How can a small helical protein grip a surface where greasy side chains lie scattered among acids and bases? That is the problem posed by this site on the core-binding (CB) domain-containing protein of Halomonas caseinilytica.

Target sequence: MGITVRRRAARNRWVITETSERGRHQRTFKTAEEAEEYATKRRAELNEAAFMGVMGRTQRRSFMEGLLRWVDEYDTESQAGSIRQVAAWFNDNAEGVLLGHETVDAARRMQKTLRKQGLGQSTINNRTQVVKRVLALAYREWDWLDQPLDAKLRKPTPKNERHIYLTQGDVRRLIDEAAPDEICQRSAE

The starting binder has two helices and 64 residues: SEEELEEAYEKFRRQADRAFVRFLRSLDKKRKKGGGSKKDRKKDLVAAARFYERQKRKFLRRFR

Modelled complex:
């Protein structure tokens, strides 16, 4: 499989051509930056899929992989605190849990644990929604799940949800702000 | 062999997940001492996620 980027000189446009066993597919972009960003992401997706196929099993994704994808691809500013806490809890109490029914079971254990610790209902519901969102995206957007498991994870009682709004200023700052200082930390290896 | 590849990937995944959480906890300690806005926390979270994805890409290139 191959992905090529070329400029269509007559129209100042950039064409991504993807060639696979299923045929050729093209997408057109107005800027080189958009085209290269798409091509880079697509090459990474294809490489990951090829690796999964080489392992010879149906490789299920972990909950943590789904959480990280959500953070990378979507606006998660309003959930950042809850995401951090959910990631820590799952790492400590459900390490390596796969996306699926196991995720729902772990989330129910999390709800029970947080309640015993005396955390408020709104906090427990906010953390539950982090898990539900990942499950929903994995089914609806990513095809990593074959059923809508988010529906099986319910909040214990009805709650007022926080309204989270971005202003145009907030969106612009996210786009224009200089890259944050990345804290250099040893990766797993 | 397929078994060796699977074991290597599972080891990488566990190590990467732990590194990600350690990174987030270090940022939480910094934010508690100095405080932080929602935007600062979001930026740190995104940086950590992108660091994890870069490490995954490096790992997968070894097994092309």
């Amino acid at each position: 499989m191959g992905i090529t980027v070329r400029r269509r000189a007559a129209r100042n446009r950039w064409v991504i051509t993807e060639t696979s066993e299923r045929g050729r597919h093209q997408r057109t972009f107005k800027t080189a930056e958009e085209a290269e960003e798409y091509a880079t992401k697509r090459r990474a997706e294809l490489n990951e899929a090829a690796f999964m196929g080489v392992m010879g099993r149906t490789q299920r994704r972990s909950f943590m992989e789904g959480l990280l994808r959500w953070v990378d691809e979507y606006d998660t500013e309003s959930q950042a605190g809850s995401i951090r806490q959910v990631a820590a809890w799952f790492n400590d109490n459900a390490e390596g849990v796969l996306l699926g029914h196991e995720t729902v079971d772990a989330a129910r254990r999390m709800q029970k644990t947080l309640r015993k610790q005396g955390l408020g209902q709104s906090t427990i519901n906010n953390r539950t929604q982090v898990v539900k969102r990942v499950l929903a995206l994995a089914y609806r957007e990513w095809d990593w799940l074959d059923q809508p498991l988010d529906a099986k994870l319910r909040k214990p009682t009805p709650k007022n949800e926080r309204h989270i709004y971005l202003t145009q200023g907030d969106v612009r700052r996210l786009i224009d702000e200089a890259a944050p200082d990345e804290i250099c930390q040893r990766s797993a290896e | 062999s397929e078994e060796e590849l699977e074991e290597a990937y599972e080891k990488f995944r566990r190590q990467a997940d732990r590194a990600f959480v350690r990174f987030l906890r270090s940022l939480d300690k910094k934010r508690k001492k100095g405080g932080g806005s929602k935007k600062d926390r979001k930026k740190d979270l995104v940086a950590a996620a992108r660091f994890y994805e870069r490490q995954k890409r490096k790992f997968l290139r070894r097994f092309r």

All structures and binding effects here are predictions from computer models, not measurements. Each mutant is made from, and compared with, the best design so far, called the template. Changes always refer to the binder.

Q: Lys42, in the second helix, forms a salt bridge with target Asp75 and rests on target Glu77. Before K42Y goes on the order sheet, is it predicted to hurt binding?

A: No, it helps, and this mutant becomes the template. Tyr42 hydrogen-bonds to the target's Thr76 backbone and packs against its Thr76, Glu77 and Ala80. A broad ring with a polar tip probably fits this loop and helix junction better than a flexible charge.

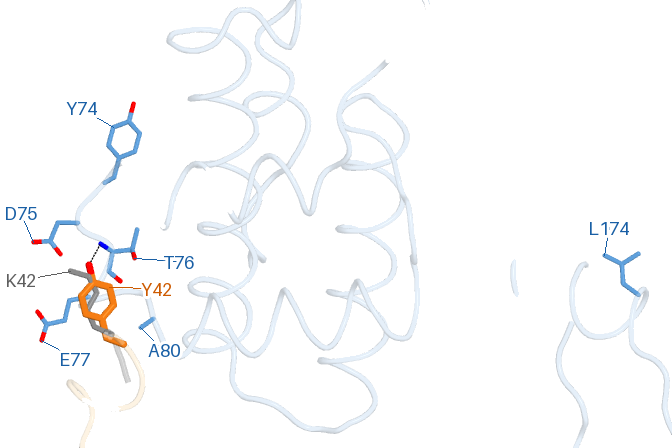
K42Y near target Asp75, Thr76, Glu77 and Ala80, with the old side chain gray, the new one orange and target residues blue. Dashes in these pictures mark polar contacts in a single prediction; only those that persist from model to model count as bonds in the text.

Q: Glu6, in the first helix, leans on target Met55. Does E6Q affect predicted binding?

A: It doesn't appear to, so the template stays. Gln6 only grazes that methionine, suggesting that neither the charge nor the close contact matters much.

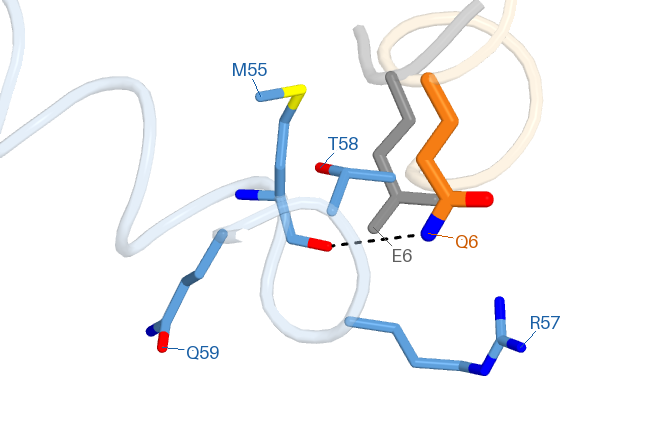
E6Q near target Met55, Arg57, Thr58 and Gln59.

Q: Binder Arg61, late in the second helix, just brushes target Asn47. True or false: R61E would favor binding in the model.

A: False; binding is essentially unaffected. Glu61 is equally peripheral, which probably explains why reversing the charge does so little.

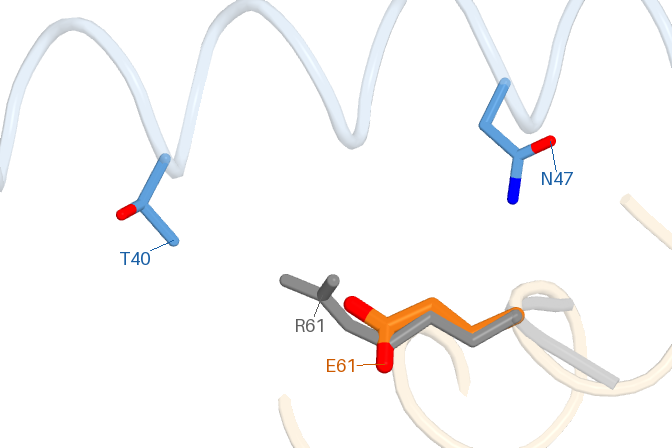
R61E with target Thr40 and Asn47.

Q: Nearby, binder Phe59 packs against target Phe51. Would ordering F59Y mean weaker predicted binding?

A: No, it is about neutral and is not kept. Tyr59 has no lasting contact, while binder Leu5 picks up target Met55 and binder Arg14 picks up target Glu95, perhaps compensating.

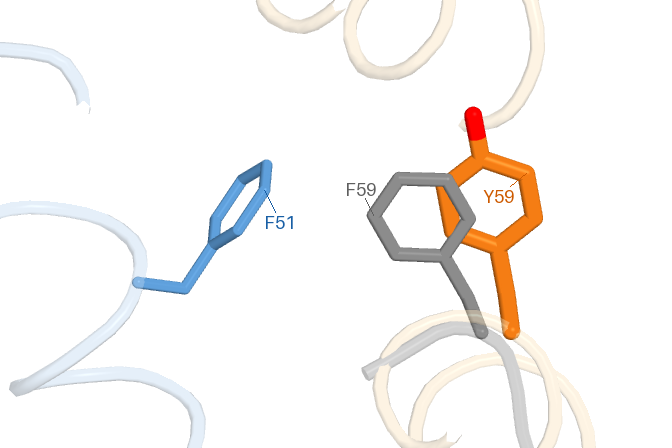
F59Y beside target Phe51.

Q: Binder Glu6 touches target Met55; binder Tyr9 covers target Phe51, Met52 and Met55 and hydrogen-bonds to Glu65; binder Leu60 meets target Glu48 and Phe51. Does E6K+Y9F+L60A alter modelled binding?

A: It seems to: binding weakens, and the template stays. Lys6 makes only glancing contacts, Phe9 keeps some packing but lacks the hydrogen-bonding hydroxyl, and Ala60 offers the same partners less surface. Binder Lys56 also loses its salt bridge to target Glu48. No single change can be blamed.

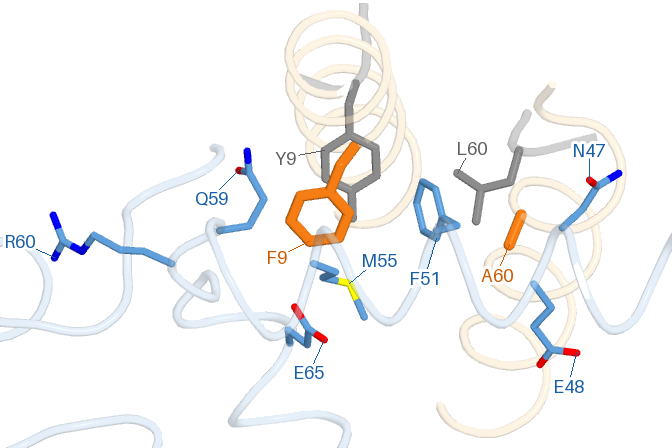
Y9F and L60A near target Glu48, Phe51, Met55 and Glu65.

Q: Binder Glu6 contacts target Met55, and binder Val21 contacts target Asn91. Binder Lys56 pairs with target Glu48 and Glu65, close to the like-charged target Arg61. True or false: E6Q+V21M+K56R is expected to favor binding.

A: False; it comes out level and is set aside. Gln6 sits loosely, Met21 extends over target Ala87 and Ala88, and Arg56 retains the Glu48 bridge alone. Gains and losses may cancel.

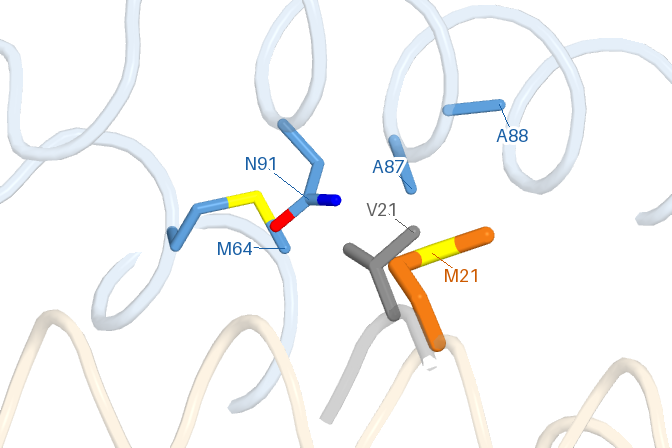
V21M among target Met64, Ala87, Ala88 and Asn91.

Q: Arg25, in the first helix, forms a salt bridge with target Asp92. Before R25L is ordered, should we expect it to hurt?

A: Yes, predicted binding suffers, so Arg25 stays. Leu25 hardly reaches target Ala88 and cannot pair with an acid. New packing between binder Val21 and target Ala87 apparently fails to repay the loss.

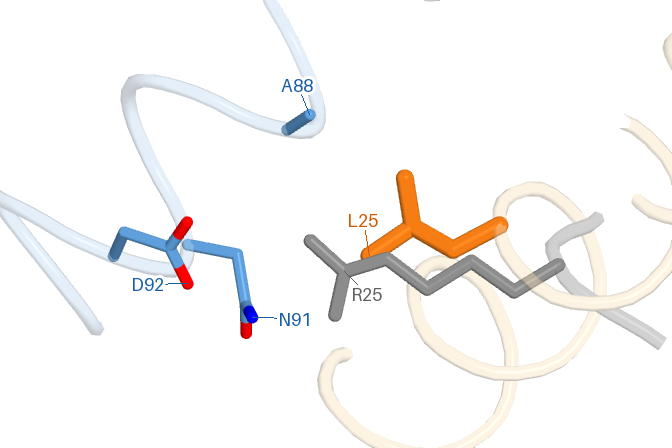
R25L near target Ala88, Asn91 and Asp92.

Q: Arg50, in the second helix, pairs with target Asp72. Does R50K make a difference to computed binding?

A: Apparently not, and the template stands. Lys50 keeps the charge but finds no steady partner, so this bridge seems dispensable.

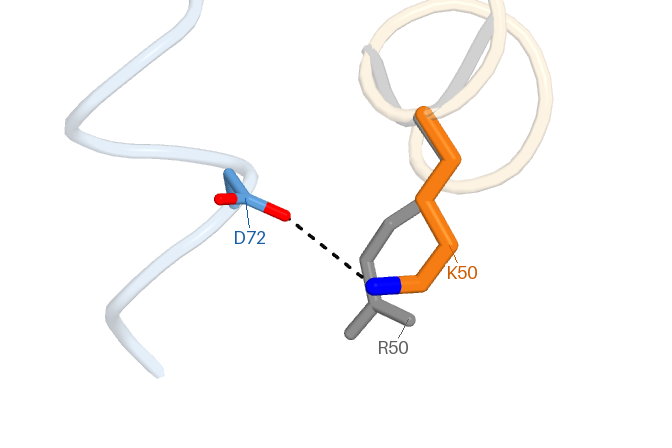
R50K near target Asp72, with the old binder laid onto the new pose.

Q: Phe20, in the first helix, lies against target Met64 and Leu68. True or false: the model would favor F20K.

A: False; predicted binding is far worse, and the mutant is dropped. No reliable pose emerges. Replacing a ring with a charge on this hydrophobic patch probably removes an anchor and makes burial costly.

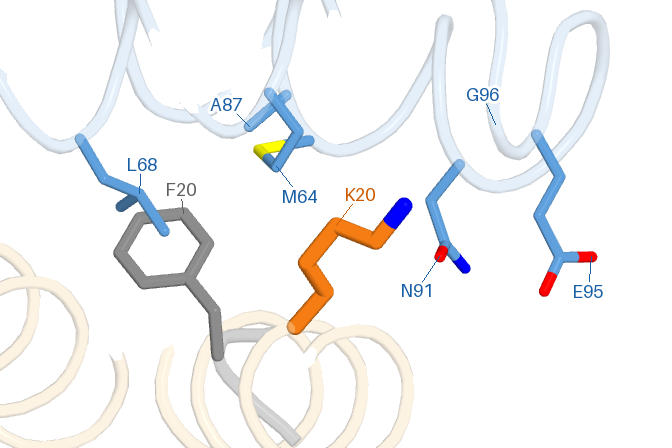
F20K near target Met64, Leu68, Ala87 and Asn91.

Q: Binder Leu5 touches target Phe51 and Val54, while binder Arg25 and Asp28 pair with target Asp92 and Arg84, respectively. Would L5F+R25L+D28L, if ordered, be expected to bind less well?

A: Yes, far less well, and it is discarded. The model cannot place it confidently. R25L is already harmful alone, and removing the neighboring bridge may compound that, but the other changes are not tested singly.

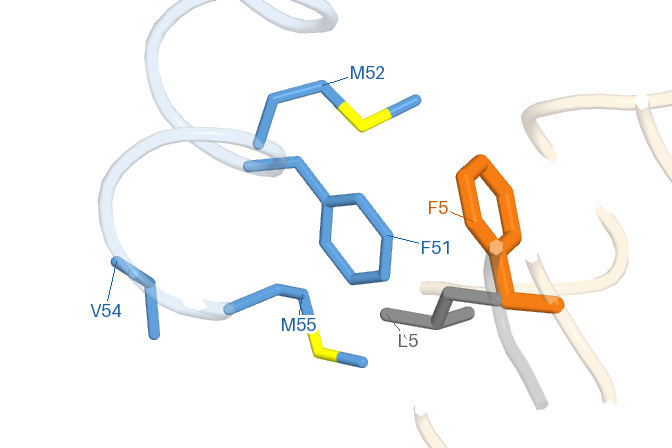
L5F near target Phe51, Met52, Val54 and Met55.

Q: Along the first helix, Leu5 meets target Phe51 and Val54, Arg13 meets target Ser62, and Asp17 meets target Met64. Does L5W+R13Q+D17T affect predicted binding?

A: It seems to: binding improves, giving a new template. Trp5 spreads over target Phe51, Met52, Met55 and Arg57, though binder Tyr9 and Phe59 lose packing there. Gln13 skims target Ser62 and Glu65, and Thr17 keeps the Met64 contact. This mutant alone cannot show which change helps.

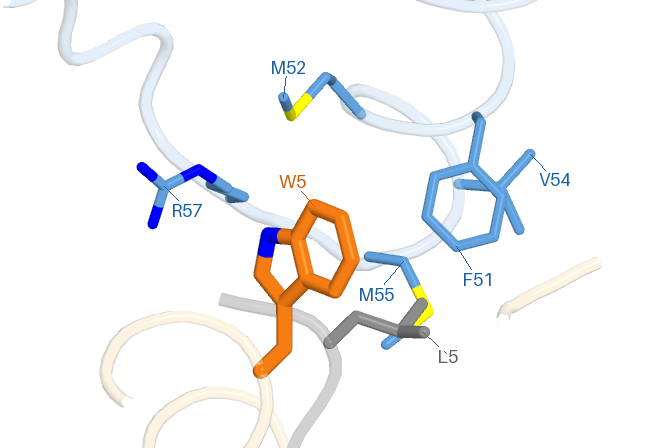
L5W near target Phe51, Met52, Met55 and Arg57.

Q: Binder Lys56 bridges to target Glu48 and Glu65, near target Arg61. True or false: K56H would strengthen modelled binding.

A: False; it weakens it, so Lys56 remains. His56 hydrogen-bonds to target Arg61 but forms no salt bridge, and contacts along the first helix rearrange. Since arginine is tolerated in an earlier combination, a long positive side chain reaching Glu48 may be what counts.

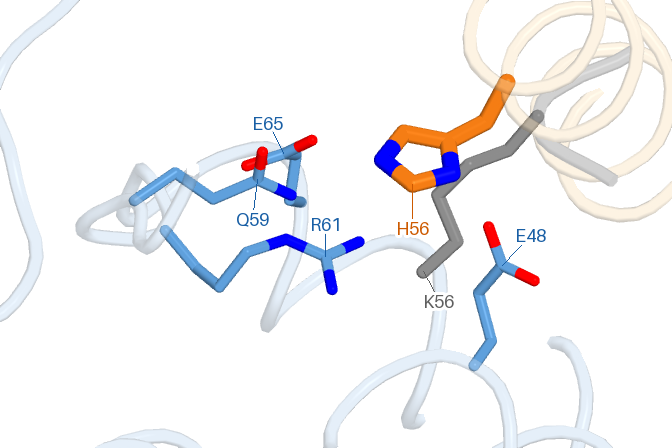
K56H among target Glu48, Gln59, Arg61 and Glu65.

Q: Binder Asp28 pairs with target Arg84, binder Leu45 nestles among target Val71, Ala80 and Ile83, and binder Tyr52 covers target Leu68. Before D28S+L45F+Y52F joins the order, is it predicted to do harm?

A: Yes, a great deal, and the template is unchanged. With no trustworthy pose, the cause is uncertain. Serine gives up a charge pair, Phe45 may crowd its pocket, and Phe52 lacks a hydroxyl.

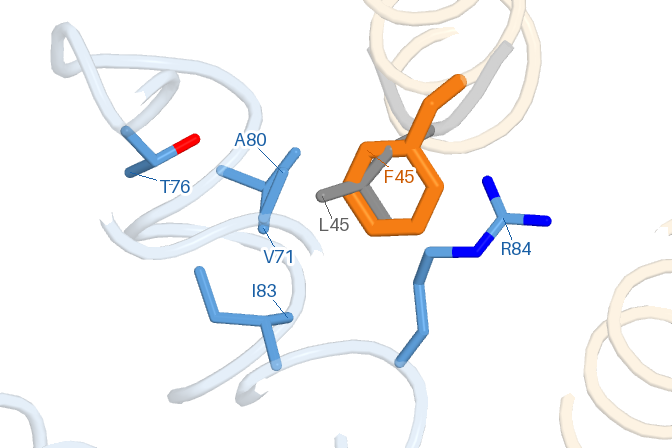
L45F near target Val71, Ala80 and Ile83, with the mutant laid onto the earlier design's pose.

Q: Leu24, in the first helix, packs on target Arg84, with a backbone hydrogen bond between them. Does L24Y matter for computed binding?

A: It seems to: binding weakens sharply, so Leu24 stays. Tyr24 still touches that arginine, but the binder shifts, pulling its Val21 off target Ala87 and Ala88 and its Arg14 off target Glu95. The ring is probably too bulky.

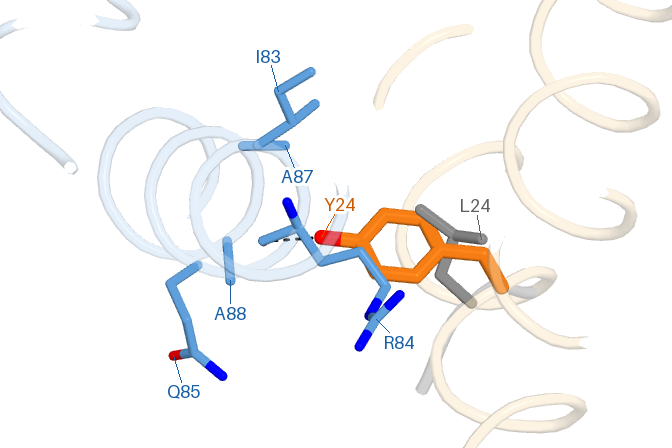
L24Y near target Ile83, Arg84, Ala87 and Ala88.

Q: Binder Trp5 spans target Phe51, Met52, Met55 and Arg57. True or false: W5L would favor predicted binding.

A: True, and this becomes the template. Leu5 touches only target Met55, while binder Tyr9, Arg18 and Lys56 gain packing on target Glu65, Glu95 and Glu48, respectively. Salt bridges to target Asp72 and Glu65 disappear, so the contacts do not clearly explain the gain. With leucine restored, the earlier improvement traces to R13Q+D17T as a pair.

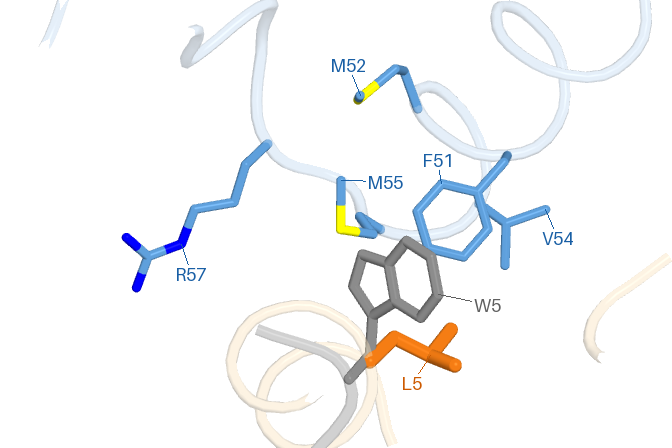
W5L near target Phe51, Met52, Met55 and Arg57.

Q: Binder Arg14 rests on target Glu95, binder Asp28 pairs with target Arg84, and binder Leu60 contacts target Glu48 and Phe51. Would ordering R14K+D28E+L60I cost any predicted binding?

A: No, it is essentially neutral and is not adopted. Each replacement keeps its partners, as might be expected when charge or hydrophobic character is conserved.

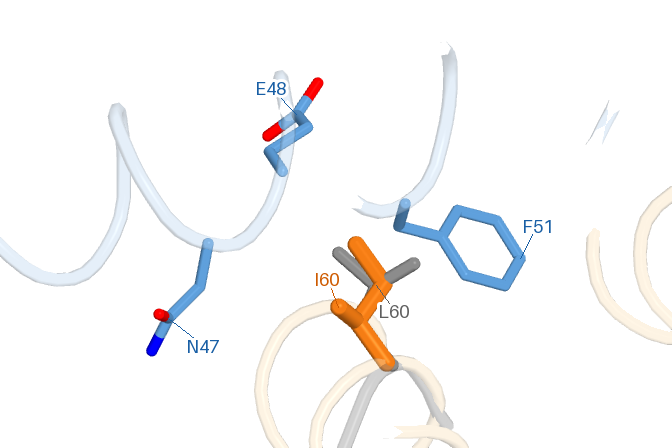
L60I, from the combined mutant, near target Asn47, Glu48 and Phe51.

Q: Binder Leu60 still lies against target Glu48 and Phe51. Does L60I by itself affect modelled binding?

A: It doesn't appear to, and leucine stays. Ile60 covers the same residues, suggesting that either branching pattern fits.

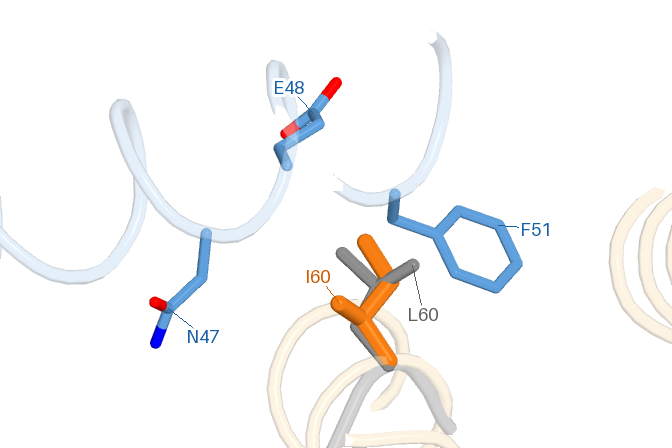
L60I alone near target Asn47, Glu48 and Phe51.

Q: Binder Val21 sits on target Ala87, Ala88 and Asn91, binder Leu24 on target Arg84, and binder Ala49 on target Val71. True or false: V21S+L24I+A49D is expected to favor binding.

A: False; it is strongly disfavored and left behind. No convincing complex forms in the model. Polar Ser21 and charged Asp49 would face largely nonpolar surfaces, and Ile24 alters the shape at a sensitive position, but their shares cannot be separated.

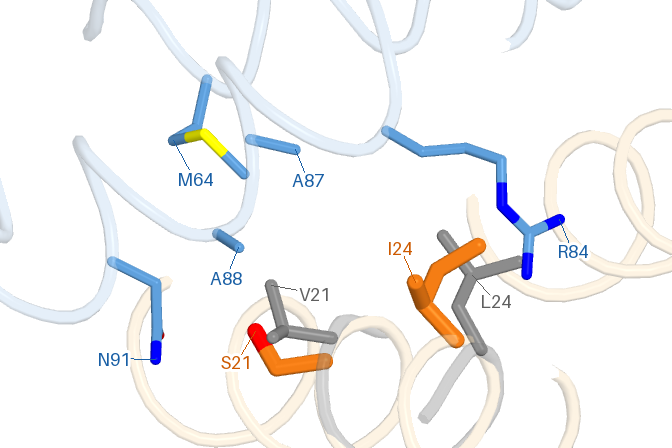
V21S and L24I near target Arg84, Ala87, Ala88 and Asn91, with the mutant laid onto the earlier design's pose.

The best design overall carries R13Q+D17T+K42Y. It has a confidently modelled interface and is predicted to bind far better than the start.

Final sequence: SEEELEEAYEKFQRQATRAFVRFLRSLDKKRKKGGGSKKDRYKDLVAAARFYERQKRKFLRRFR

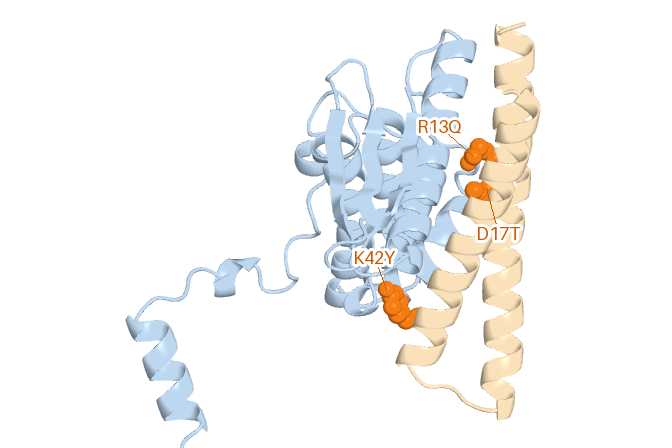
The final complex, with the target pale blue, the binder pale orange and side chains that differ from the start as orange spheres.

For this target, the predictions favor a close-fitting hydrophobic center: binder Phe20 on target Met64 and Leu68, and binder Leu24 against target Arg84. Binder Val21, Leu45, Ala49 and Tyr52 extend that packing, though the evidence for them comes only from combined changes. Around target Phe51 and Met55, the favored binder has leucine at 5, tyrosine at 9, and leucine or isoleucine at 60.

Elsewhere on the binder, the predictions favor Tyr42 against the target's Thr76 loop and the uncharged pair Gln13 and Thr17. They also favor Arg25 facing target Asp92, a long base at 56 facing target Glu48, and probably an acid at 28 facing target Arg84. Binder positions 6, 50, 59 and 61 tolerate the single changes tried. The things to avoid are a charge at 20, large rings at 24 or 5, and giving up the salt bridges made from 25 and 56.